# Shaping a minibinder for an Idiomarinaceae chaperone

The target is a molecular chaperone from Idiomarinaceae. Its site lies along helices where nonpolar side chains mingle with charged and polar ones.

Target sequence: MKTTVTAVAAATALMAGAAQAQQKIGVVDMMQIFQELPQREQISQKLQDEFEPRFQEMRQLEQKVQELRQKQERDQSIMSEQEKTQLNRQLEQVVAEAQLKNKALQEDTRRRQAEERNKLLGDVQQAINAIADAEGYDIVLQSNAVAFIKKDADLSDEVVERMKGGQ

Starting binder, 70 residues: GDEFSATDAFKTLLRIQFLALFPDPESRREALRLLREFEERLDERGEDDFSASKEIRRAAREVLEELRSD

Structure prediction before any mutation:
């Protein structure tokens, strides 16, 4: 009698535990999300505006190199050796400045682009987390991890709409 | 008026580099399309301006290698 009651209680607890272990699983297609987010174009424009003054500086350095090379080509037959040497030194100085500034510019643009991409990824993750919490999802997988998903478990459109609403 | 300036080249390169950071097929196709047009525009400028063309072409080759590495 006591052993039978204990066995039924244990079996009931195991069946209840199995039912409570059932998980609500969602899926996101990161490819679709990135393709549909307006923030990528907004960030691209933001970065172009941020670097515009440095792009103009590079244009001015390029123009000065062109001017010095044209002077060198045009005037070399009427220049003294000392004048040729001074012009060549000026050209080398502007070239070195342009090379140094271009290298720094490329490093800074790559760093800022990575920062902005990582921020956007974080914002998407926060949107996924908020949707999962509000709708009771226990796990959200990326679409490349699944062969099949029902439409109502695909969260991609909701993520995109939430990201658009935060504008 | 509509000359392909150094400023235009840097802006175009920045856009290509940013698109290349995203894995979706549309971003990758657009980055490759822009890269090809960009290389053609640089070639049309003629002889190398030492710093802008050389460094810009090097950066473009780096993007191409990143796109191929997947």
């Amino acid at each position: 009698m006591k052993t039978t009651v204990t066995a039924v209680a244990a079996a009931t607890a195991l069946m209840a535990g199995a039912a409570q272990a059932q998980q609500k699983i969602g899926v996101v297609d990161m490819m679709q999300i990135f393709q549909e987010l307006p923030q990528r174009e907004q960030i691209s424009q933001k970065l172009q505006d941020e670097f515009e003054p440095r792009f103009q500086e590079m244009r001015q350095l390029e123009q000065k190199v062109q001017e010095l090379r044209q002077k060198q080509e045009r005037d070399q037959s009427i220049m003294s050796e000392q004048e040729k040497t001074q012009l060549n030194r000026q050209l080398e100085q502007v070239v070195a400045e342009a090379q140094l500034k271009n290298k720094a510019l490329q490093e800074d643009t790559r760093r800022r682009q990575a920062e902005e991409r990582n921020k956007l990824l974080g914002d998407v993750q926060q949107a996924i987390n908020a949707i999962a919490d509000a709708e009771g999802y226990d796990i959200v997988l990326q679409s490349n991890a699944v062969a099949f998903i029902k439409k109502d478990a695909d969260l991609s459109d909701e993520v995109v709409e939430r990201m658009k609403g935060g504008q | 008026g509509d000359e392909f300036s150094a400023t235009d080249a840097f802006k175009t390169l920045l856009r290509i580099q940013f698109l290349a950071l995203f894995p979706d097929p549309e971003s990758r196709r657009e980055a490759l399309r822009l890269l090809r047009e960009f290389e053609e525009r640089l070639d049309e400028r003629g002889e190398d301006d030492f710093s802008a063309s050389k460094e810009i072409r090097r950066a473009a080759r780096e993007v191409l290698e990143e796109l191929r590495s997947d």

All structures and binding outcomes here are computed rather than measured, and may be mistaken. Each round makes replacements in the baseline, the best binder so far. Residues belong to the binder unless marked as the target's.

## Round 1

What does A6→V + L21→Q do in the first helix?

Result: Predicted binding is essentially unchanged, so the baseline stays. Valine reaches beyond target R59 to target M58 and E62. Glutamine keeps leucine's packing and adds a backbone hydrogen bond with target R117. The extra contacts bring no net gain.

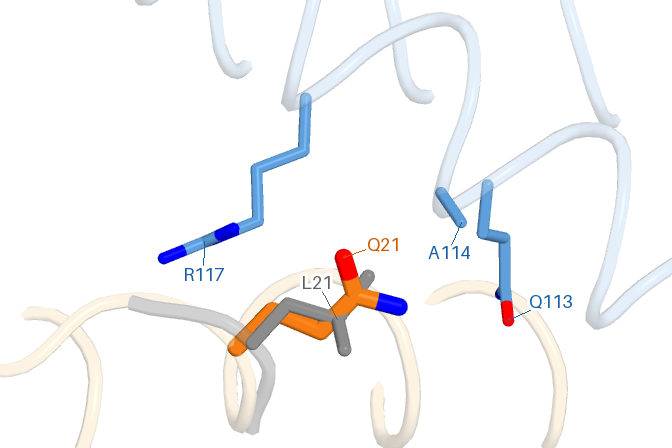
L21→Q, with the old side chain gray, the new one orange and target Q113, A114 and R117 blue. Here and below, any dashes link polar atoms that lie close in one sampled model; the text counts only contacts that most of the models share.

## Round 2

How about A6→I + L21→S + F22→Q + R45→H?

Result: The design ranks lower. Loop residue F22 rests against target F34, R40, R117 and L120, whereas glutamine only grazes the first two. Serine gives up most of L21's packing, and histidine loses R45's salt bridge to target E62. Any of these losses could contribute.

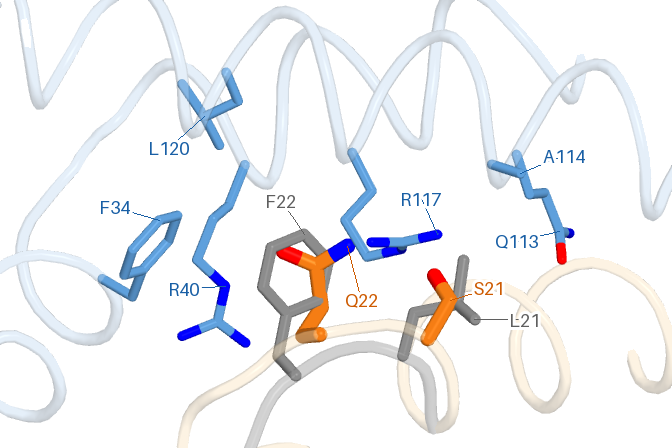
F22→Q + L21→S beside target F34, R40, R117 and L120.

## Round 3

What follows from R15→K + P23→L + P25→W + E26→R?

Result: Predicted binding is far weaker, and the binder cannot be placed reliably. In the baseline, R15 pairs with target E41 and P23 touches target F34. Removing two prolines may loosen the loop, though no replacement is tested alone.

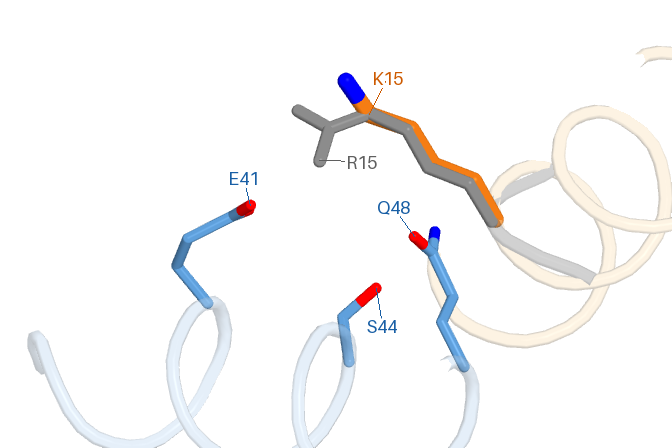
R15→K near target E41, S44 and Q48.

## Round 4

Where does K11→R + A52→I land?

Result: It ranks higher and becomes the baseline. Arginine keeps lysine's salt bridge to target E52 and contact with target F55, adding a backbone hydrogen bond with target Q48. In the third helix, isoleucine reaches target M58 and A98, plausibly covering nonpolar surface that alanine misses. Either replacement, or both, may be responsible.

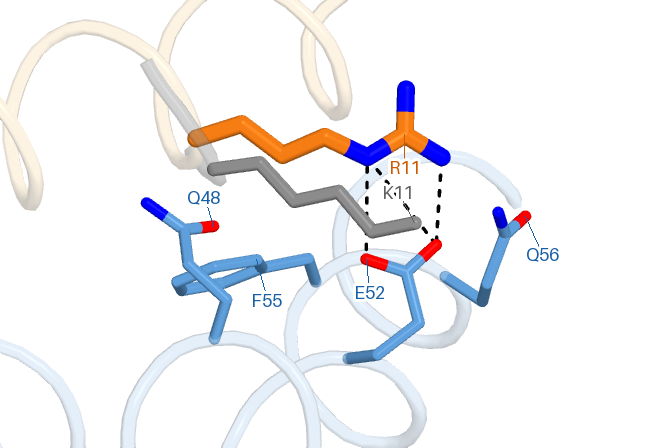
K11→R with target Q48, E52 and F55.

## Round 5

What happens with F10→E + D24→F?

Result: The pair is predicted to diminish binding sharply, leaving no dependable pose. F10 sits among target F55, M58, N102 and L105, largely nonpolar surroundings where a charge is probably costly. The loop replacement also removes D24's salt bridge to target R40.

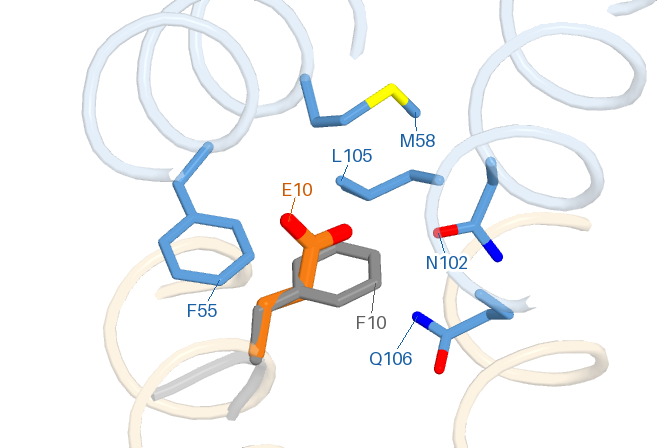
F10→E amid target F55, M58 and L105.

## Round 6

How does R11→K + A59→L compare?

Result: It ranks about level and is not kept. Lysine retains the salt bridge to target E52 but loses the backbone hydrogen bond, while leucine, in the third helix, settles against target Q106. The effects may be small, or may cancel.

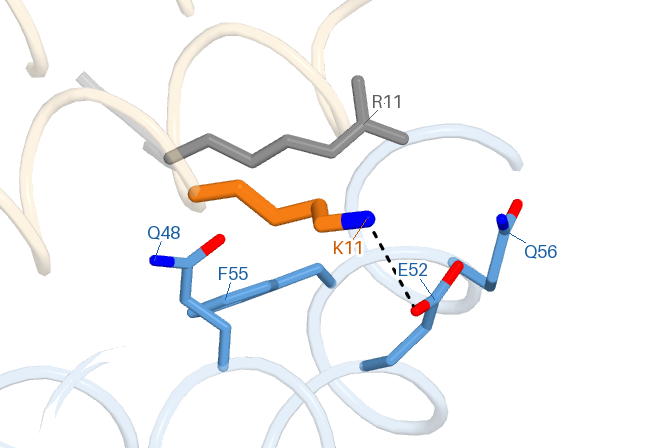
R11→K beside target Q48, E52 and F55.

## Round 7

What would you expect of R11→K + L13→F + L14→K + I52→A?

Result: The design ranks far lower. L14 nestles against target L47, Q48 and F55; lysine loses those contacts and brings its positive charge near target R110, which likely repels it. Alanine at 52 also surrenders the packing against target M58 and A98. Position 13 makes no lasting contact either way.

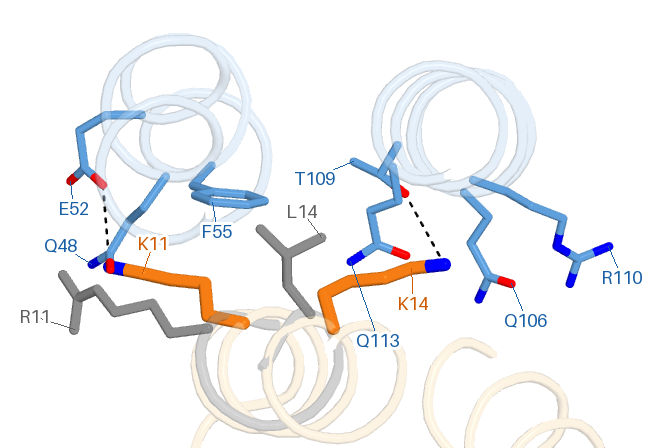
L14→K + R11→K with target E52, F55, T109 and R110.

## Round 8

And F22→W + P23→V + D24→L + I52→V?

Result: Predicted binding is much weaker, with no trustworthy pose. Three neighbouring replacements alter the loop that meets target M31, F34 and R40. Its shape may be disturbed, but the contacts cannot identify a cause.

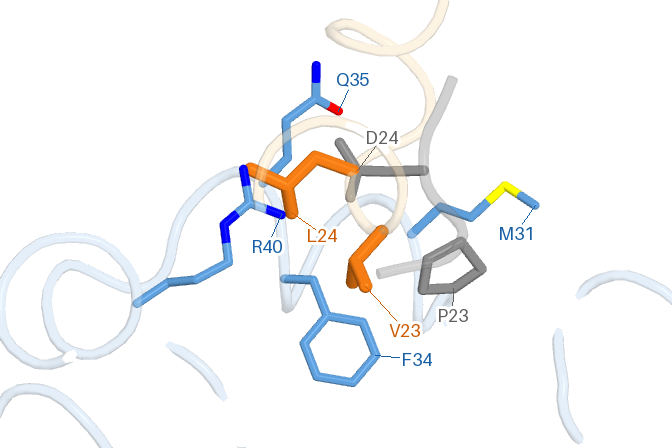
D24→L + P23→V, laid onto the baseline's pose, near target M31, F34 and R40.

## Round 9

What comes of A6→V + T7→R + D24→S + S51→P?

Result: The set is predicted to boost binding, and all four enter the baseline. R7, in the first helix, gains a salt bridge to target E52 and lies along target F55, Q56 and R59. V6 adds contacts with target M58 and E62. S24 trades the salt bridge to target R40 for contact with target Q35, and P51 only brushes the target. Arginine's reach and charge offer a plausible explanation, though its share is not isolated.

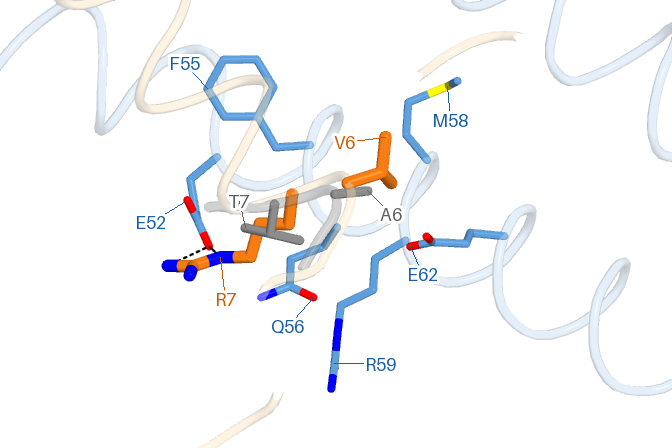
T7→R + A6→V against target E52, F55, M58, R59 and E62.

## Round 10

How does V6→R + R11→K + L19→Y + I52→V fare?

Result: It ranks much lower. Arginine at 6 loses valine's hold on target M58, R59 and E62, and neighbouring R7 loses its salt bridge. V52 keeps isoleucine's partners, K11 still pairs with target E52, and position 19 remains peripheral, so position 6 seems the likeliest cause.

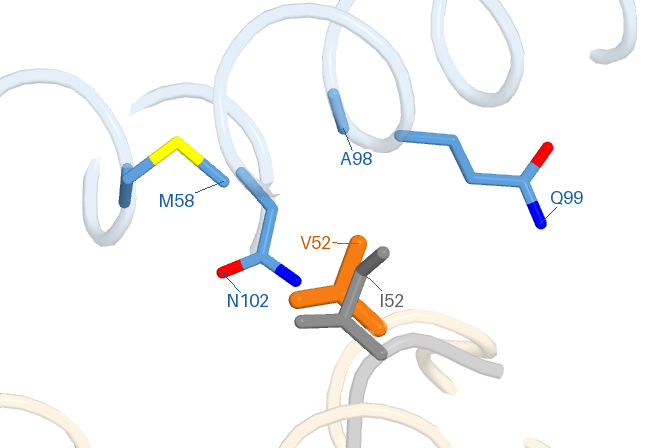
I52→V beside target M58, A98, Q99 and N102.

## Round 11

What is the effect of R7→L + F10→E + L14→H + P25→M?

Result: Predicted binding is far weaker, and no reliable placement emerges. Leucine cannot form R7's salt bridge, and polar side chains replace F10 and L14, which both lean on target F55. As in round 5, a charge at position 10 may suit this patch poorly.

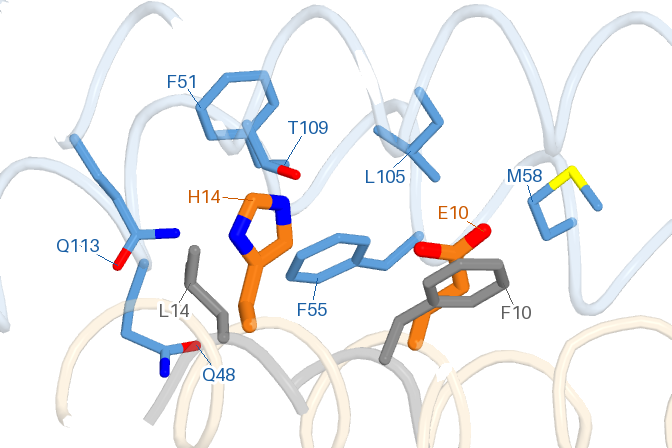
L14→H + F10→E, laid onto the baseline's pose, with target F55, M58, L105 and T109.

## Round 12

Where does R7→F + L13→D + L14→A + Q17→V rank?

Result: Far lower, with an uncertain pose. Phenylalanine cannot pair with target E52 as R7 does, alanine lacks L14's reach, and valine lacks the amide with which Q17 can hydrogen-bond to target Q113. These losses probably compound.

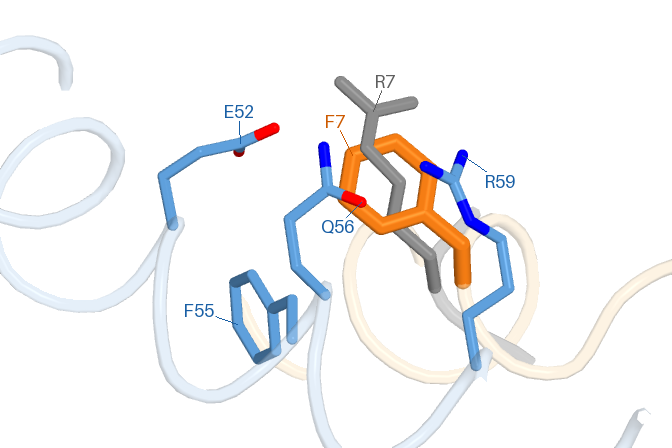
R7→F near target E52, F55, Q56 and R59.

## Round 13

What about R7→T + L14→K?

Result: Together they are predicted to diminish binding greatly, and the binder finds no settled position. Threonine gives up the salt bridge to target E52, but earlier baselines dock with T7. Suspicion therefore falls mainly on lysine, in leucine's place beside target L47 and F55.

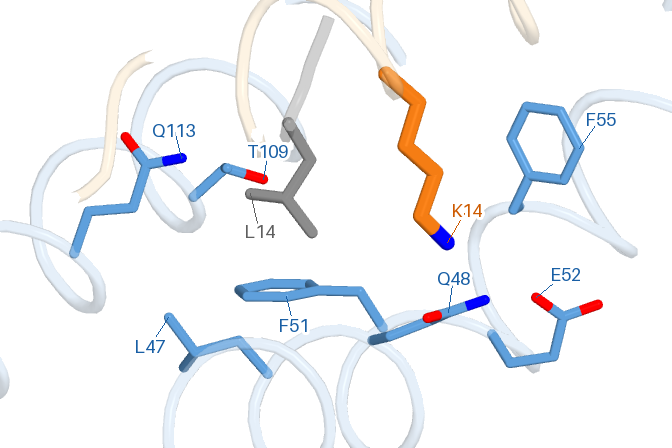
L14→K among target L47, F55, T109 and Q113.

## Round 14

How does the binder respond to F10→L + F18→P + F50→M + E66→M?

Result: Its predicted binding is weaker. L10 keeps phenylalanine's partners, but proline loses F18's packing against target R40, I43 and S44 and may distort the first helix. Loop residue M50 loses target L61, V65 and A98. Position 66 has little contact to lose.

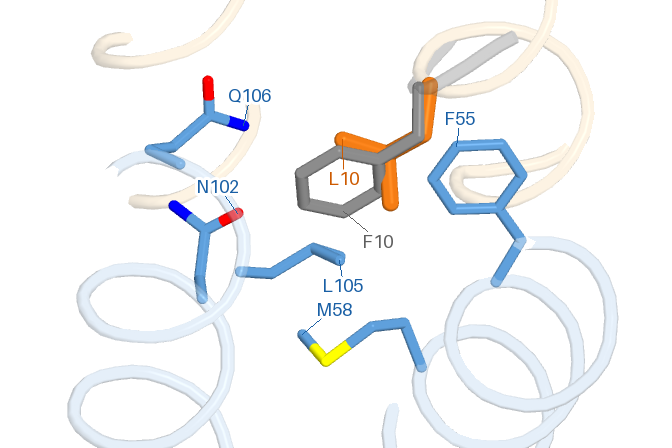
F10→L beside target F55, M58 and L105.

## Round 15

What does F10→L + F22→W yield?

Result: The ranking hardly moves, and the baseline stands. Leucine again meets target F55, M58 and L105. Tryptophan keeps target R40, R117 and L120, exchanging target I43 and E116 for target F34. Both positions appear to tolerate another sizeable hydrophobic residue, suggesting that other replacements drive the losses in rounds 8 and 14.

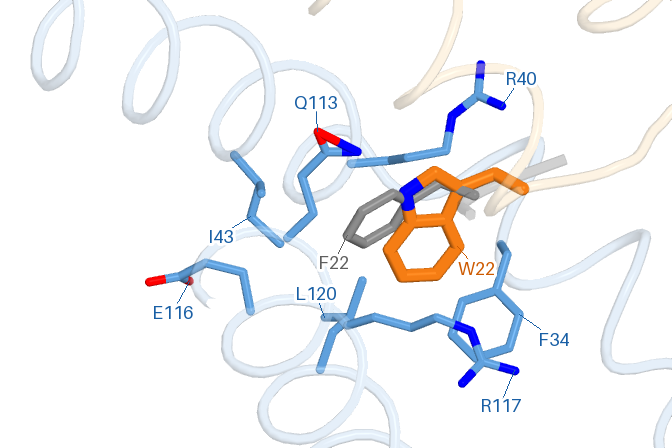
F22→W with target F34, R40, R117 and L120.

## Round 16

How does R11→F + F22→E turn out?

Result: It ranks far lower, and the pose shifts. F11 still lies against target E52 and F55 but cannot form a salt bridge. E22 touches only target F34, losing phenylalanine's contacts, including target I43, R117 and L120. The nearby target arginines apparently do not make an acid a substitute for the ring.

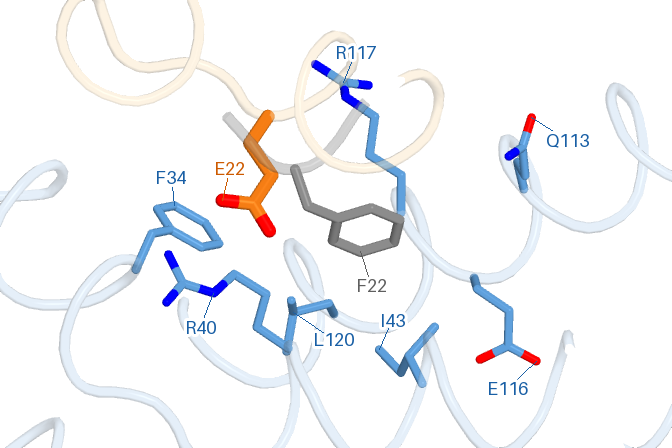
F22→E near target F34, R40, R117 and L120.

## What the target wants

The best design comes from round 9 and ranks far higher than the start, with a confidently predicted interface. It carries A6→V + T7→R + K11→R + D24→S + S51→P + A52→I.

Final sequence: GDEFSVRDAFRTLLRIQFLALFPSPESRREALRLLREFEERLDERGEDDFPISKEIRRAAREVLEELRSD

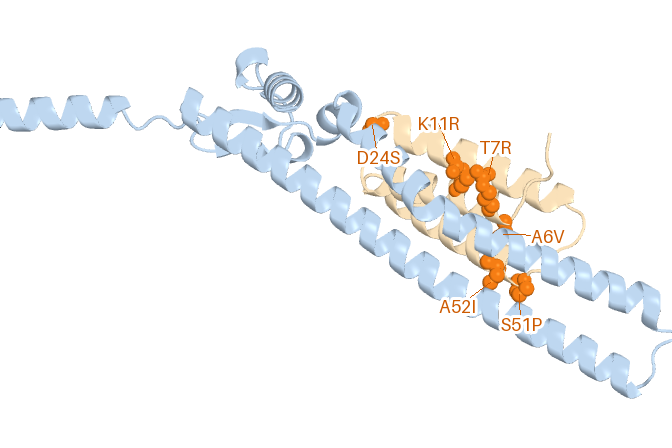
The final complex, with the target pale blue, the binder pale orange and side chains that differ from the start as orange spheres.

The predictions favor a hydrophobic face on the first helix: phenylalanine or leucine at 10 and leucine at 14 around target F55, and phenylalanine at 18 against target I43. Beside it, they favor positive side chains pairing with target E52, with arginine at 7 and arginine, or perhaps lysine, at 11. Further packing comes from an aromatic ring at 22 near target L120, phenylalanine at 50 near target V65, and valine at 6 and isoleucine at 52 against target M58.

They disfavor designs with a charge at 10 or 14, a small or polar residue at 14, a polar residue at 22, arginine at 6, proline at 18, or extensive rewriting of the loop from 22 to 25. Because every round combines replacements, these preferences for single positions remain inferences.